# A nanobody against the small subunit of nitrite reductase

The starting design is a 116-residue nanobody (VHH) modelled against the small subunit of nitrite reductase [NAD(P)H] from Gammaproteobacteria. Every structure and binding outcome here is a prediction, with no experiment behind it.

Target: MSAAQNVMASEPQQVQWHYVCETNDLVTNSGVCALVDSQQVAIFSLKINGETQVFAISNYDPIGKANVLYRGLLGSIGGAPVVASPLYKEHYFLETGLCKEHDDVSVTAYAVKVEGEKVFVGV

Starting binder: EVKLVESGGGLVQPGGSLRLSCAASGSPYIILAMGWYRQTPGKQRDLVADISYLGYINYGDSVKGRFTISRDNTKNTVYLQMNSLKPEDTAVYYCYGKPQYGGIYWGQGTQVTVSS

Here is the predicted structure of the unmutated complex.
Amino acid sequence: MSAAQNVMASEPQQVQWHYVCETNDLVTNSGVCALVDSQQVAIFSLKINGETQVFAISNYDPIGKANVLYRGLLGSIGGAPVVASPLYKEHYFLETGLCKEHDDVSVTAYAVKVEGEKVFVGV
Amino acid sequence: EVKLVESGGGLVQPGGSLRLSCAASGSPYIILAMGWYRQTPGKQRDLVADISYLGYINYGDSVKGRFTISRDNTKNTVYLQMNSLKPEDTAVYYCYGKPQYGGIYWGQGTQVTVSS
């Protein structure tokens, strides 16, 4: 497996790294939900240009007002990976948490790193 | 608190060019997305361009091929090169940023006017 790590926002003083799962616990092109430091985090594994990339966002859909984003449909907009909420189908960019349809809506996008077979989320 | 400082607007002739910049400061977190929206009186803000920390870029349909966005992650600064400007590009251009935690922050806006 490639160790192509998708580490965003890895500033040491601003995030605390939590071991969450192994890479084999992730389902390619799908999401899982984990509880990380009392936060519901949707974790997505995608194959982009032959490389596996892992993203983590809040599981809470602020438009639908429910913890459902891990069940959303994965896709891309302008090459950037997104998840469509299962409730009202708005798209959240997995890297940034921005909502495509509403310029004043976003979710938290958590830093992720993969070291060997271990997946860590920064909270 | 996050502060966004915009520069580079002004008056230019049709077919001309301008370069906007926007520097973010005051965030303890990485700024995951930076970019611009623009607004003409009586209309909603429209996306001009944004760029993510990892380099994903989104352009509004009306500016594709004419505008180029880039960012310097070490300076938390985003740049918008605007070429082949048209009178329709006249608007207030608002810089925005999305840090990892917290909501979306907006600059005060800079006027771009394309007129003979």
């Amino acid at each position: 497996m490639s160790a192509a790590q998708n580490v965003m926002a890895s500033e040491p003083q601003q995030v605390q790294w939590h071991y969450v799962c192994e890479t084999n616990d992730l389902v390619t092109n799908s999401g899982v939900c984990a509880l990380v430091d009392s936060q519901q985090v949707a974790i997505f594994s995608l194959k982009i240009n032959g490389e596996t990339q892992v993203f983590a966002i809040s599981n809470y859909d602020p438009i639908g007002k429910a913890n459902v984003l891990y069940r959303g449909l994965l896709g891309s907009i302008g090459g950037a990976p997104v998840v469509a909420s299962p409730l009202y189908k708005e798209h959240y960019f997995l890297e940034t948490g921005l909502c495509k349809e509403h310029d004043d809506v976003s979710v938290t996008a958590y830093a992720v790193k993969v070291e060997g077979e271990k997946v860590f989320v920064g909270v | 608190e996050v502060k966004l400082v915009e520069s580079g607007g002004g008056l230019v002739q049709p077919g001309g060019s301008l370069r906007l910049s926007c520097a973010a400061s005051g965030s303890p977190y990485i700024i995951l997305a930076m970019g611009w929206y623009r607004q003409t009186p009586g209309k909603q803000r429209d996306l001009v361009a944004d760029i993510s920390y990892l380099g994903y870029i989104n352009y509004g349909d009306s500016v594709k091929g004419r505008f180029t966005i880039s960012r310097d992650n070490t300076k938390n600064t985003v740049y918008l090169q605007m070429n082949s400007l048209k009178p329709e590009d006249t608007a207030v251009y608002y810089c925005y940023g999305k840090p990892q935690y917290g909501g979306i922050y907006w600059g005060q806006g800079t006027q771009v006017t394309v007129s003979s």

Numbering runs sequentially along each chain rather than following an antibody scheme.

All three binding loops engage. In CDR1, Pro28 rests against target Gln14, Leu32 against target Thr96, and Ala33 against target Thr96 and Leu98. In CDR2, Ser52 and the backbones of Tyr53 and Leu54 hydrogen-bond to target Glu95, while Tyr56 covers target Gly79, Ala80 and Pro81. CDR3 contributes Lys98, Tyr101 and Ile104, and framework residues Tyr37 and Arg45 meet target Asp103.

Each step makes one replacement in the parent sequence, the best binder so far, and is judged against it.

## Step 1: Ser52Thr

Q: What is your verdict on Ser52Thr: a help, a hindrance, or neither for predicted binding?

A: A major hindrance. This CDR2 serine hydrogen-bonds to target Glu95, and with threonine the binder has no reliable placement. Threonine keeps the hydroxyl, so its added methyl may crowd the loop or turn that hydroxyl away from the carboxylate.

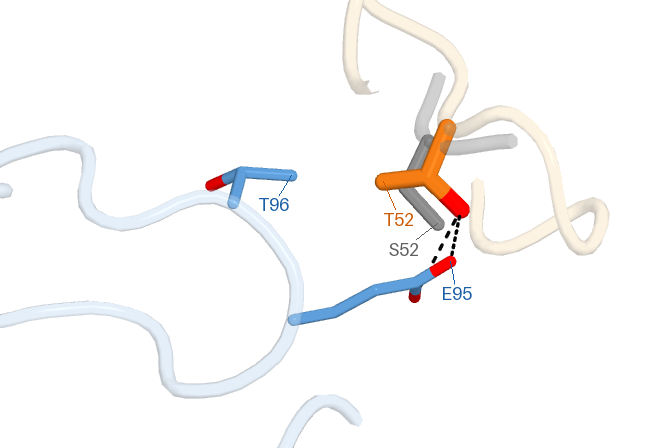
Ser52Thr, with the old side chain gray, the new one orange, and target Glu95 and Thr96 blue. Dashes in these pictures mark polar contacts in a single prediction; the discussion ignores those that don't recur across predictions.

## Step 2: Gln100Leu

Q: Consider Gln100Leu. Does it raise, lower, or preserve predicted binding?

A: It lowers it sharply. Gln100 in CDR3 only grazes the target around Ala109 to Ala111, yet the leucine variant yields no convincing complex. Such light contacts explain little, though the polar amide may matter.

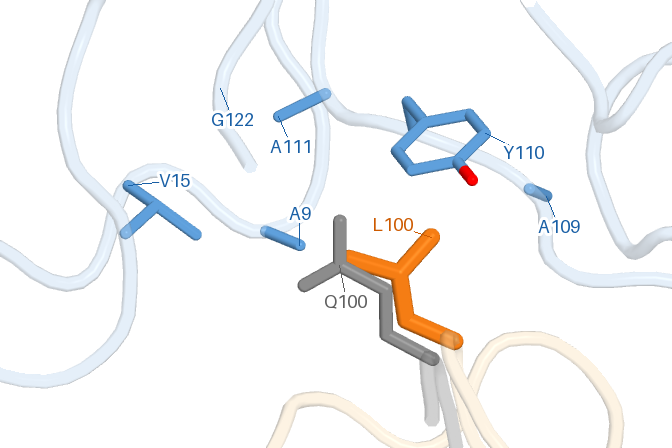
Gln100Leu laid onto the parent's pose, near target Val15, Ala109, Tyr110 and Ala111.

## Step 3: Asn58Asp

Q: In what direction, if any, would Asn58Asp move computed binding?

A: Steeply downward. Asn58 in CDR2 brushes target Ile77 and Phe93, and with aspartate the binder's position becomes uncertain. The two side chains are similar in size, so the likely cost is a negative charge beside hydrophobic groups.

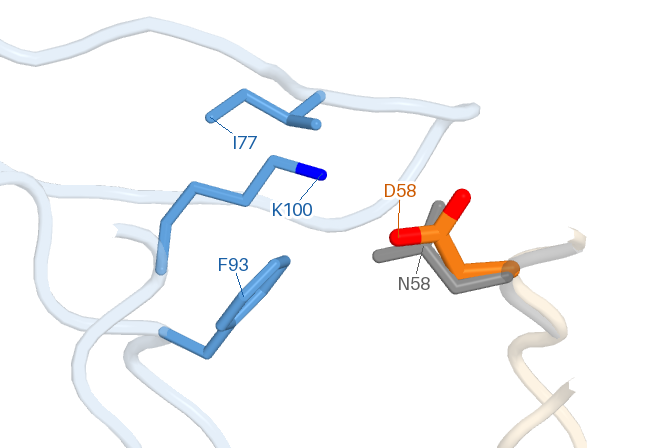
Asn58Asp laid onto the parent's pose, with target Ile77, Phe93 and Lys100.

## Step 4: Tyr101Val

Q: Would Tyr101Val strengthen the binder's modelled grip?

A: No, it weakens it greatly. This CDR3 tyrosine lies against target Thr108, Tyr110 and Val123, and valine leaves no dependable binding arrangement. A short, branched side chain probably cannot span the surface the ring covers.

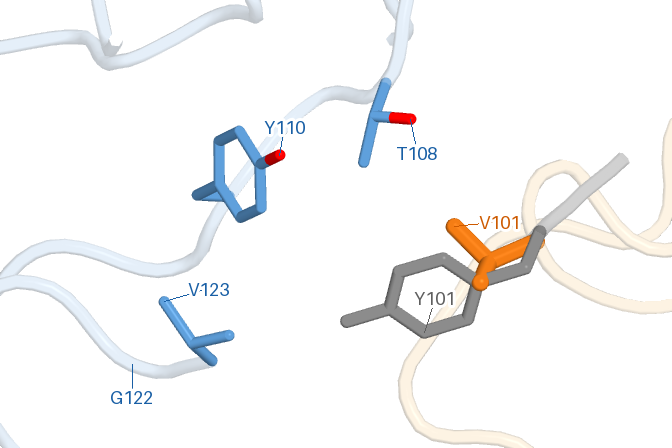
Tyr101Val beside target Thr108, Tyr110, Gly122 and Val123.

## Step 5: Lys98Gln

Q: What happens to predicted affinity when Lys98Gln is introduced?

A: It falls a long way. Lys98 in CDR3 hydrogen-bonds to the backbone of target Thr96 and Val107 and lies along target Leu98 and Ser106. The glutamine variant cannot be placed with confidence. Shorter and uncharged, glutamine presumably serves those backbone carbonyls less well than lysine's ammonium group.

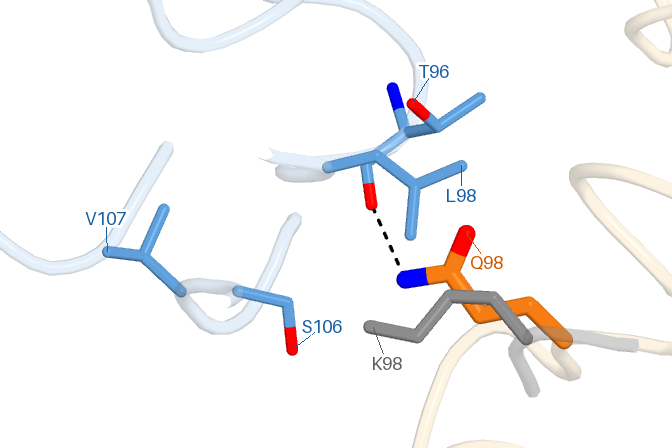
Lys98Gln among target Thr96, Leu98, Ser106 and Val107.

## Step 6: Leu54Arg

Q: Is Leu54Arg a help, a hindrance, or neither for predicted binding?

A: A large help. Leucine at this CDR2 position touches target Glu95 and bonds to it through the backbone. Arginine keeps both contacts, adds a hydrogen bond to target Gln53 and rests against target Phe55. Its reach, and a positive charge near that glutamate, plausibly suit the site.

CDR3 also gains: binder Gln100 settles against target Ala111, while binder Tyr101 meets target Val15 and bonds to the backbone of target Ala111. The Leu54Arg variant becomes the parent sequence.

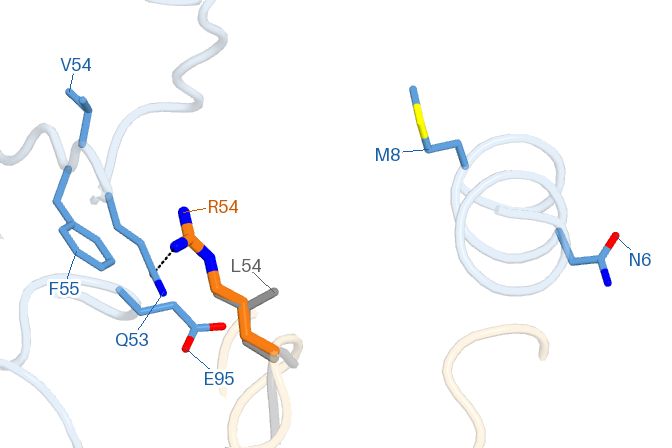
Leu54Arg with nearby target residues, including Gln53, Phe55 and Glu95.

## Step 7: Tyr56Leu

Q: Consider Tyr56Leu. Is computed binding raised, lowered, or preserved?

A: Lowered, by a wide margin. The CDR2 tyrosine covers target Gly79, Ala80 and Pro81, whereas leucine reaches only the alanine. Binder Arg54 also loses target Gln53 and Phe55, and binder Gln100 loses target Ala111. The flat ring may both fit this stretch and support the nearby arginine.

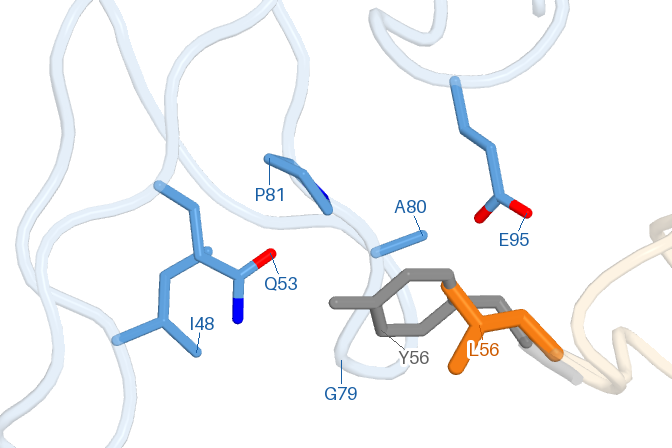
Tyr56Leu near target Gln53, Gly79, Ala80 and Pro81.

## Step 8: Ser27Arg

Q: Which way, if any, would Ser27Arg move predicted binding?

A: Downward. Neither residue at this CDR1 position makes a lasting target contact. Binder Pro28 loses a backbone hydrogen bond that it makes to target Gln13 in the parent, and binder Gln100 trades target Ala111 for Pro12. The effect seems indirect, and its cause is unclear.

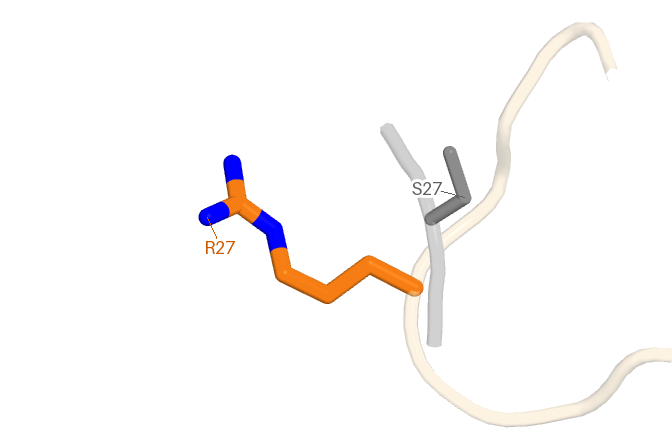
Ser27Arg with the old binder laid onto the new pose, and no target residue close enough to draw.

## Step 9: Tyr56Thr

Q: Would Tyr56Thr be expected to strengthen the grip on the target?

A: No, the predicted grip weakens. Threonine exchanges the ring's contacts with target Gly79 to Pro81 for a hydrogen bond to target Glu95. Meanwhile binder Arg54 loses its backbone bond to that glutamate and its contacts with target Gln53 and Phe55. As with leucine, removing the ring appears to unsettle CDR2.

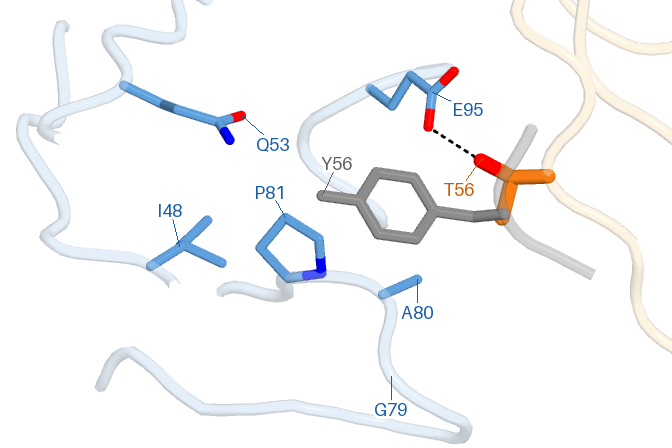
Tyr56Thr near target Gly79, Ala80, Pro81 and Glu95.

## Step 10: Gln100Trp

Q: What happens to computed affinity when the binder receives Gln100Trp?

A: It drops steeply. In the current parent, Gln100 hydrogen-bonds to the backbone of target Ala109 and touches target Ala111. Tryptophan gives no trustworthy complex, perhaps because its rigid, bulky ring cannot reproduce the amide's bond.

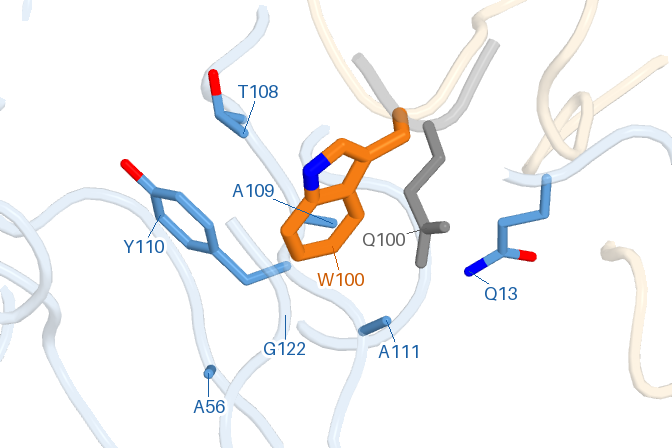
Gln100Trp laid onto the parent's pose, near target Gln13, Ala109, Tyr110 and Ala111.

## Step 11: Gln100Ile

Q: Your verdict on Gln100Ile: does it help predicted binding, hinder it, or neither?

A: It hinders it badly. Isoleucine touches target Met8 and Ala111, but its side chain cannot hydrogen-bond to target Ala109. Binder Pro28 and Tyr101 also lose their bonds to the backbone of target Gln13 and Ala111, respectively. Together with leucine and tryptophan, this suggests that hydrophobic contact cannot stand in for the amide.

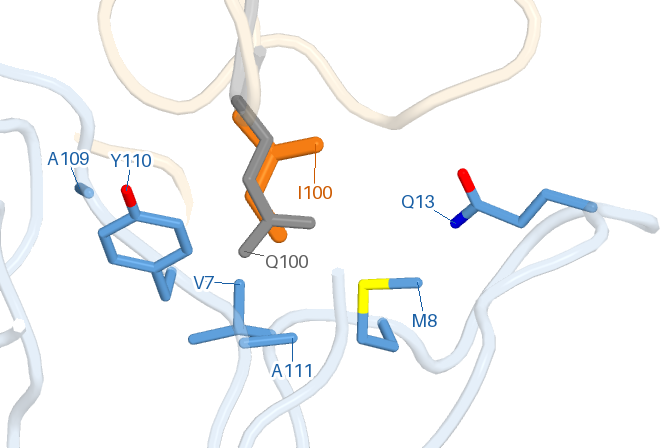
Gln100Ile near target Met8, Gln13, Ala109 and Ala111.

## Step 12: Ile30Leu

Q: Consider Ile30Leu. Does it raise, lower, or preserve modelled binding?

A: It roughly preserves it. Neither isomer holds a steady target contact from this CDR1 position. The backbone bond between binder Pro28 and target Gln13 disappears, apparently at little cost. The parent sequence stays as it is.

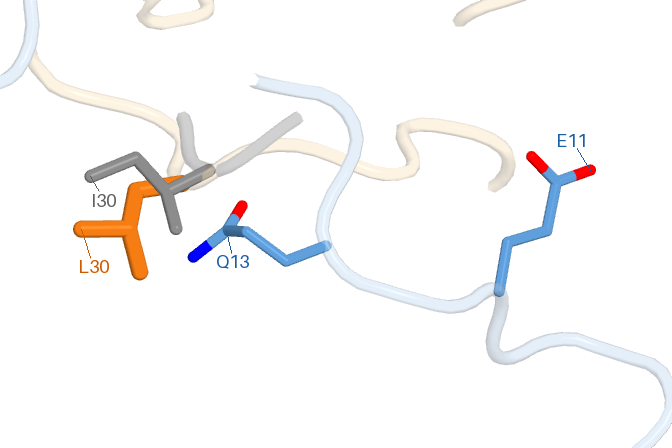
Ile30Leu with target Glu11 and Gln13.

## Step 13: Pro28Thr

Q: In what direction, if any, would Pro28Thr shift predicted binding?

A: No real direction; it stays about put. Threonine keeps this CDR1 position's backbone bond to target Gln13 and adds another hydrogen bond to the same residue. That bond may merely replace one to water. The replacement is not carried forward.

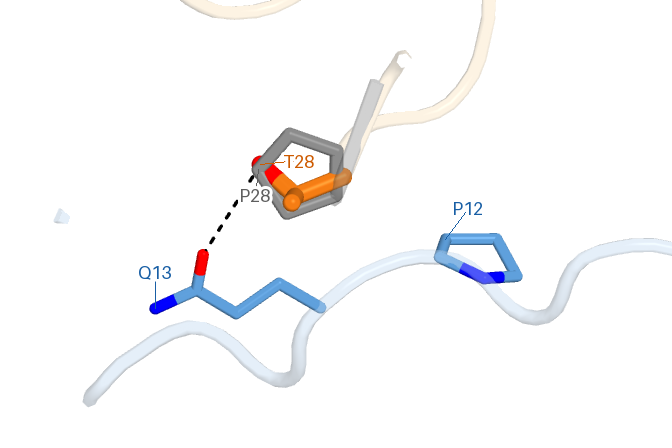
Pro28Thr beside target Pro12 and Gln13.

## Step 14: Leu32Glu

Q: Would Leu32Glu tighten the binder's predicted hold?

A: No, it loosens it severely. Like leucine, glutamate at this CDR1 position touches target Thr96, but it brings a negative charge close to target Glu95. Binder Arg54 gains a salt bridge with target Glu95 while losing target Phe55. Repulsion between the carboxylates probably outweighs the new pairing.

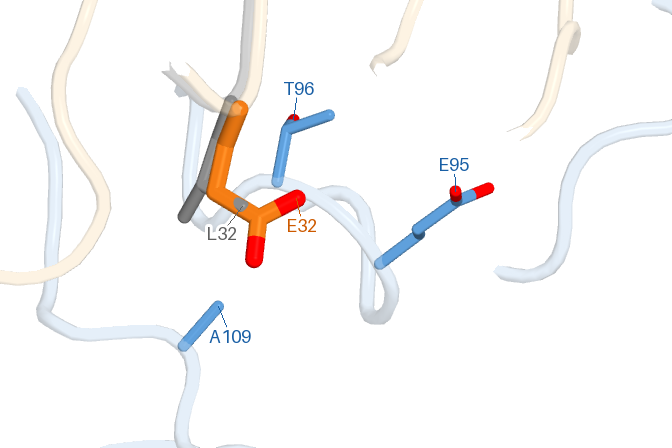
Leu32Glu with target Glu95, Thr96 and Ala109.

## Step 15: Tyr101Ile

Q: What becomes of predicted affinity with Tyr101Ile?

A: It falls sharply. The parent's tyrosine lies against target Val15, Thr108 and Tyr110 and hydrogen-bonds to the backbone of target Ala111 and Gly122. Isoleucine sustains no contact, and its CDR3 neighbours slip too: Lys98 from target Val107, and Gln100 from target Ala111. As with valine, the missing reach and hydroxyl are likely causes.

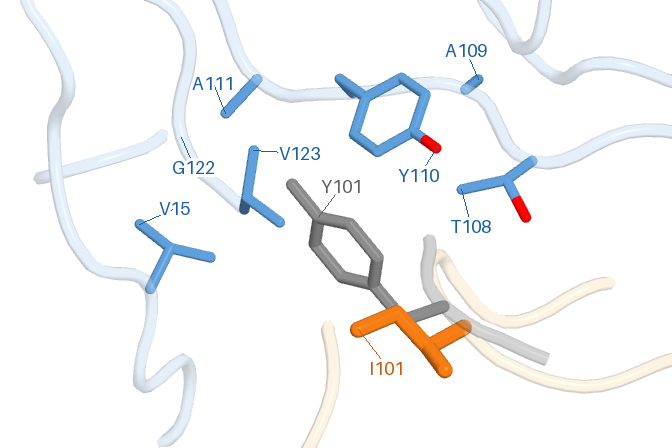
Tyr101Ile near target Val15, Thr108, Tyr110, Ala111 and Gly122.

## Step 16: Gly103Asn

Q: Would you call Gly103Asn a help, a hindrance, or neither for computed binding?

A: Neither, really. This CDR3 glycine skims target Ser106, and asparagine finds no consistent partner. Binder Lys98 loses its bonds to the backbone of target Thr96 and Val107 without evident penalty, so those bonds alone may not explain the lysine's value. The parent keeps glycine.

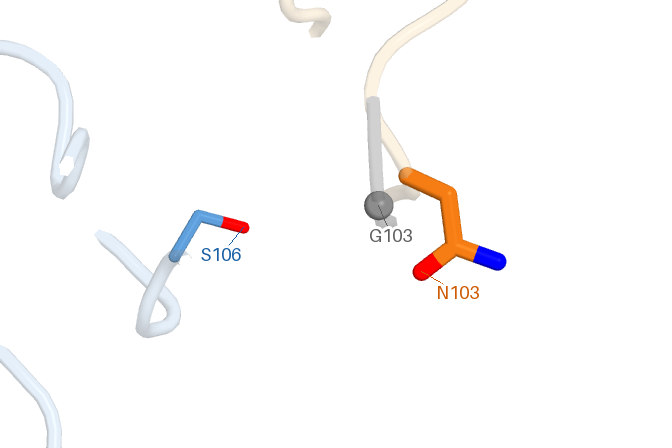
Gly103Asn beside target Ser106.

## Step 17: Ala33Ile

Q: Consider Ala33Ile. Does predicted binding rise, fall, or hold?

A: It falls heavily. This CDR1 alanine nestles against target Thr96 and Leu98, whereas isoleucine meets target Glu95 and Thr96, and the whole binder shifts. Binder Leu32 and Gln100 find new contacts along target Ala109 to Ala111, but Leu32 leaves target Thr96, binder Tyr37 leaves target Asp103, and binder Arg54 loses its backbone bond to target Glu95. There seems to be too little room for isoleucine.

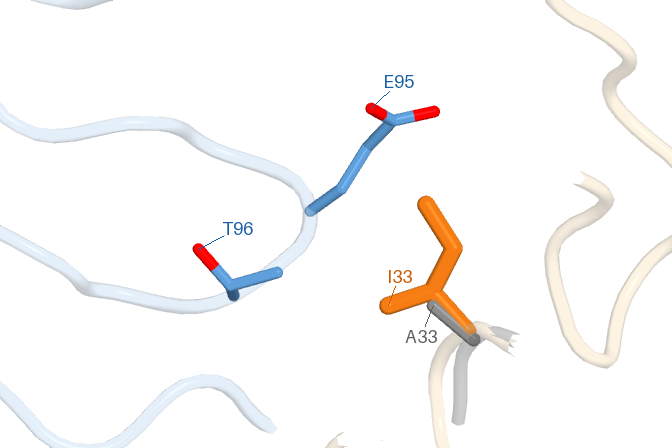
Ala33Ile with the old binder laid onto the new pose, beside target Glu95 and Thr96.

## Step 18: Asn58Phe

Q: In what direction, if any, would Asn58Phe move predicted binding?

A: Upward. Where asparagine only brushes target Ile77, Gly78 and Phe93, phenylalanine sits against them and target Ala80 as well. Covering this nonpolar patch is the likely benefit, which also fits aspartate's poor result. Binder Pro28 loses its bond to target Gln13, and binder Tyr96 its contact with target Leu98, without cancelling the gain. Asn58Phe joins the parent sequence.

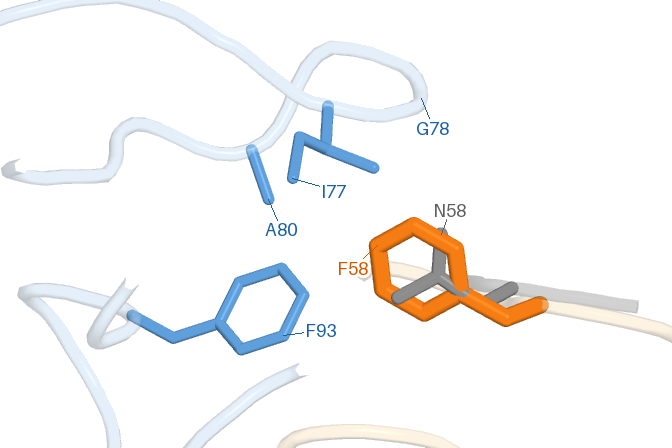
Asn58Phe with target Ile77, Gly78, Ala80 and Phe93.

## The resulting design: Leu54Arg/Asn58Phe

The best design carries Leu54Arg/Asn58Phe, both in CDR2. It is predicted to bind far better than the start, with a confidently modelled interface.

Final binder: EVKLVESGGGLVQPGGSLRLSCAASGSPYIILAMGWYRQTPGKQRDLVADISYRGYIFYGDSVKGRFTISRDNTKNTVYLQMNSLKPEDTAVYYCYGKPQYGGIYWGQGTQVTVSS

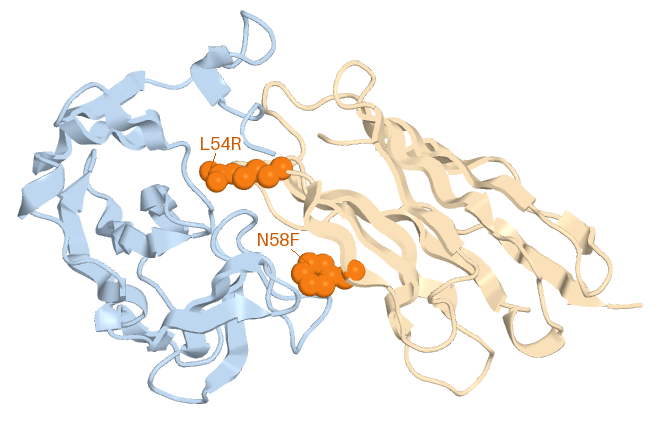
The whole final complex, target pale blue and binder pale orange, with the Leu54Arg/Asn58Phe side chains as orange spheres.

## What this target wants from a binder

The predictions favor a CDR2 that holds target Glu95 through a small Ser52 and the backbone at positions 53 and 54. Around this, they favor a long, positive arginine at 54 reaching target Gln53 and Phe55, tyrosine at 56 over target Gly79 to Pro81, and phenylalanine at 58 against target Ile77 and Phe93.

In CDR3, they favor long side chains with polar tips that can meet the target's backbone: Lys98, Gln100 and Tyr101. In CDR1, they favor uncharged Leu32 and small Ala33 against target Thr96. Binder Ile104, Tyr37 and Trp106 add contacts around target Asp103 and Asp104, but their preferences are untested.

The changes to avoid are negative charge at binder positions 32 or 58, branched bulk at 33 or 52, hydrophobic replacements at 100, glutamine at 98, arginine at 27, and loss of the tyrosine at 56 or 101. The replacements tried at 28, 30 and 103 leave predicted binding about the same.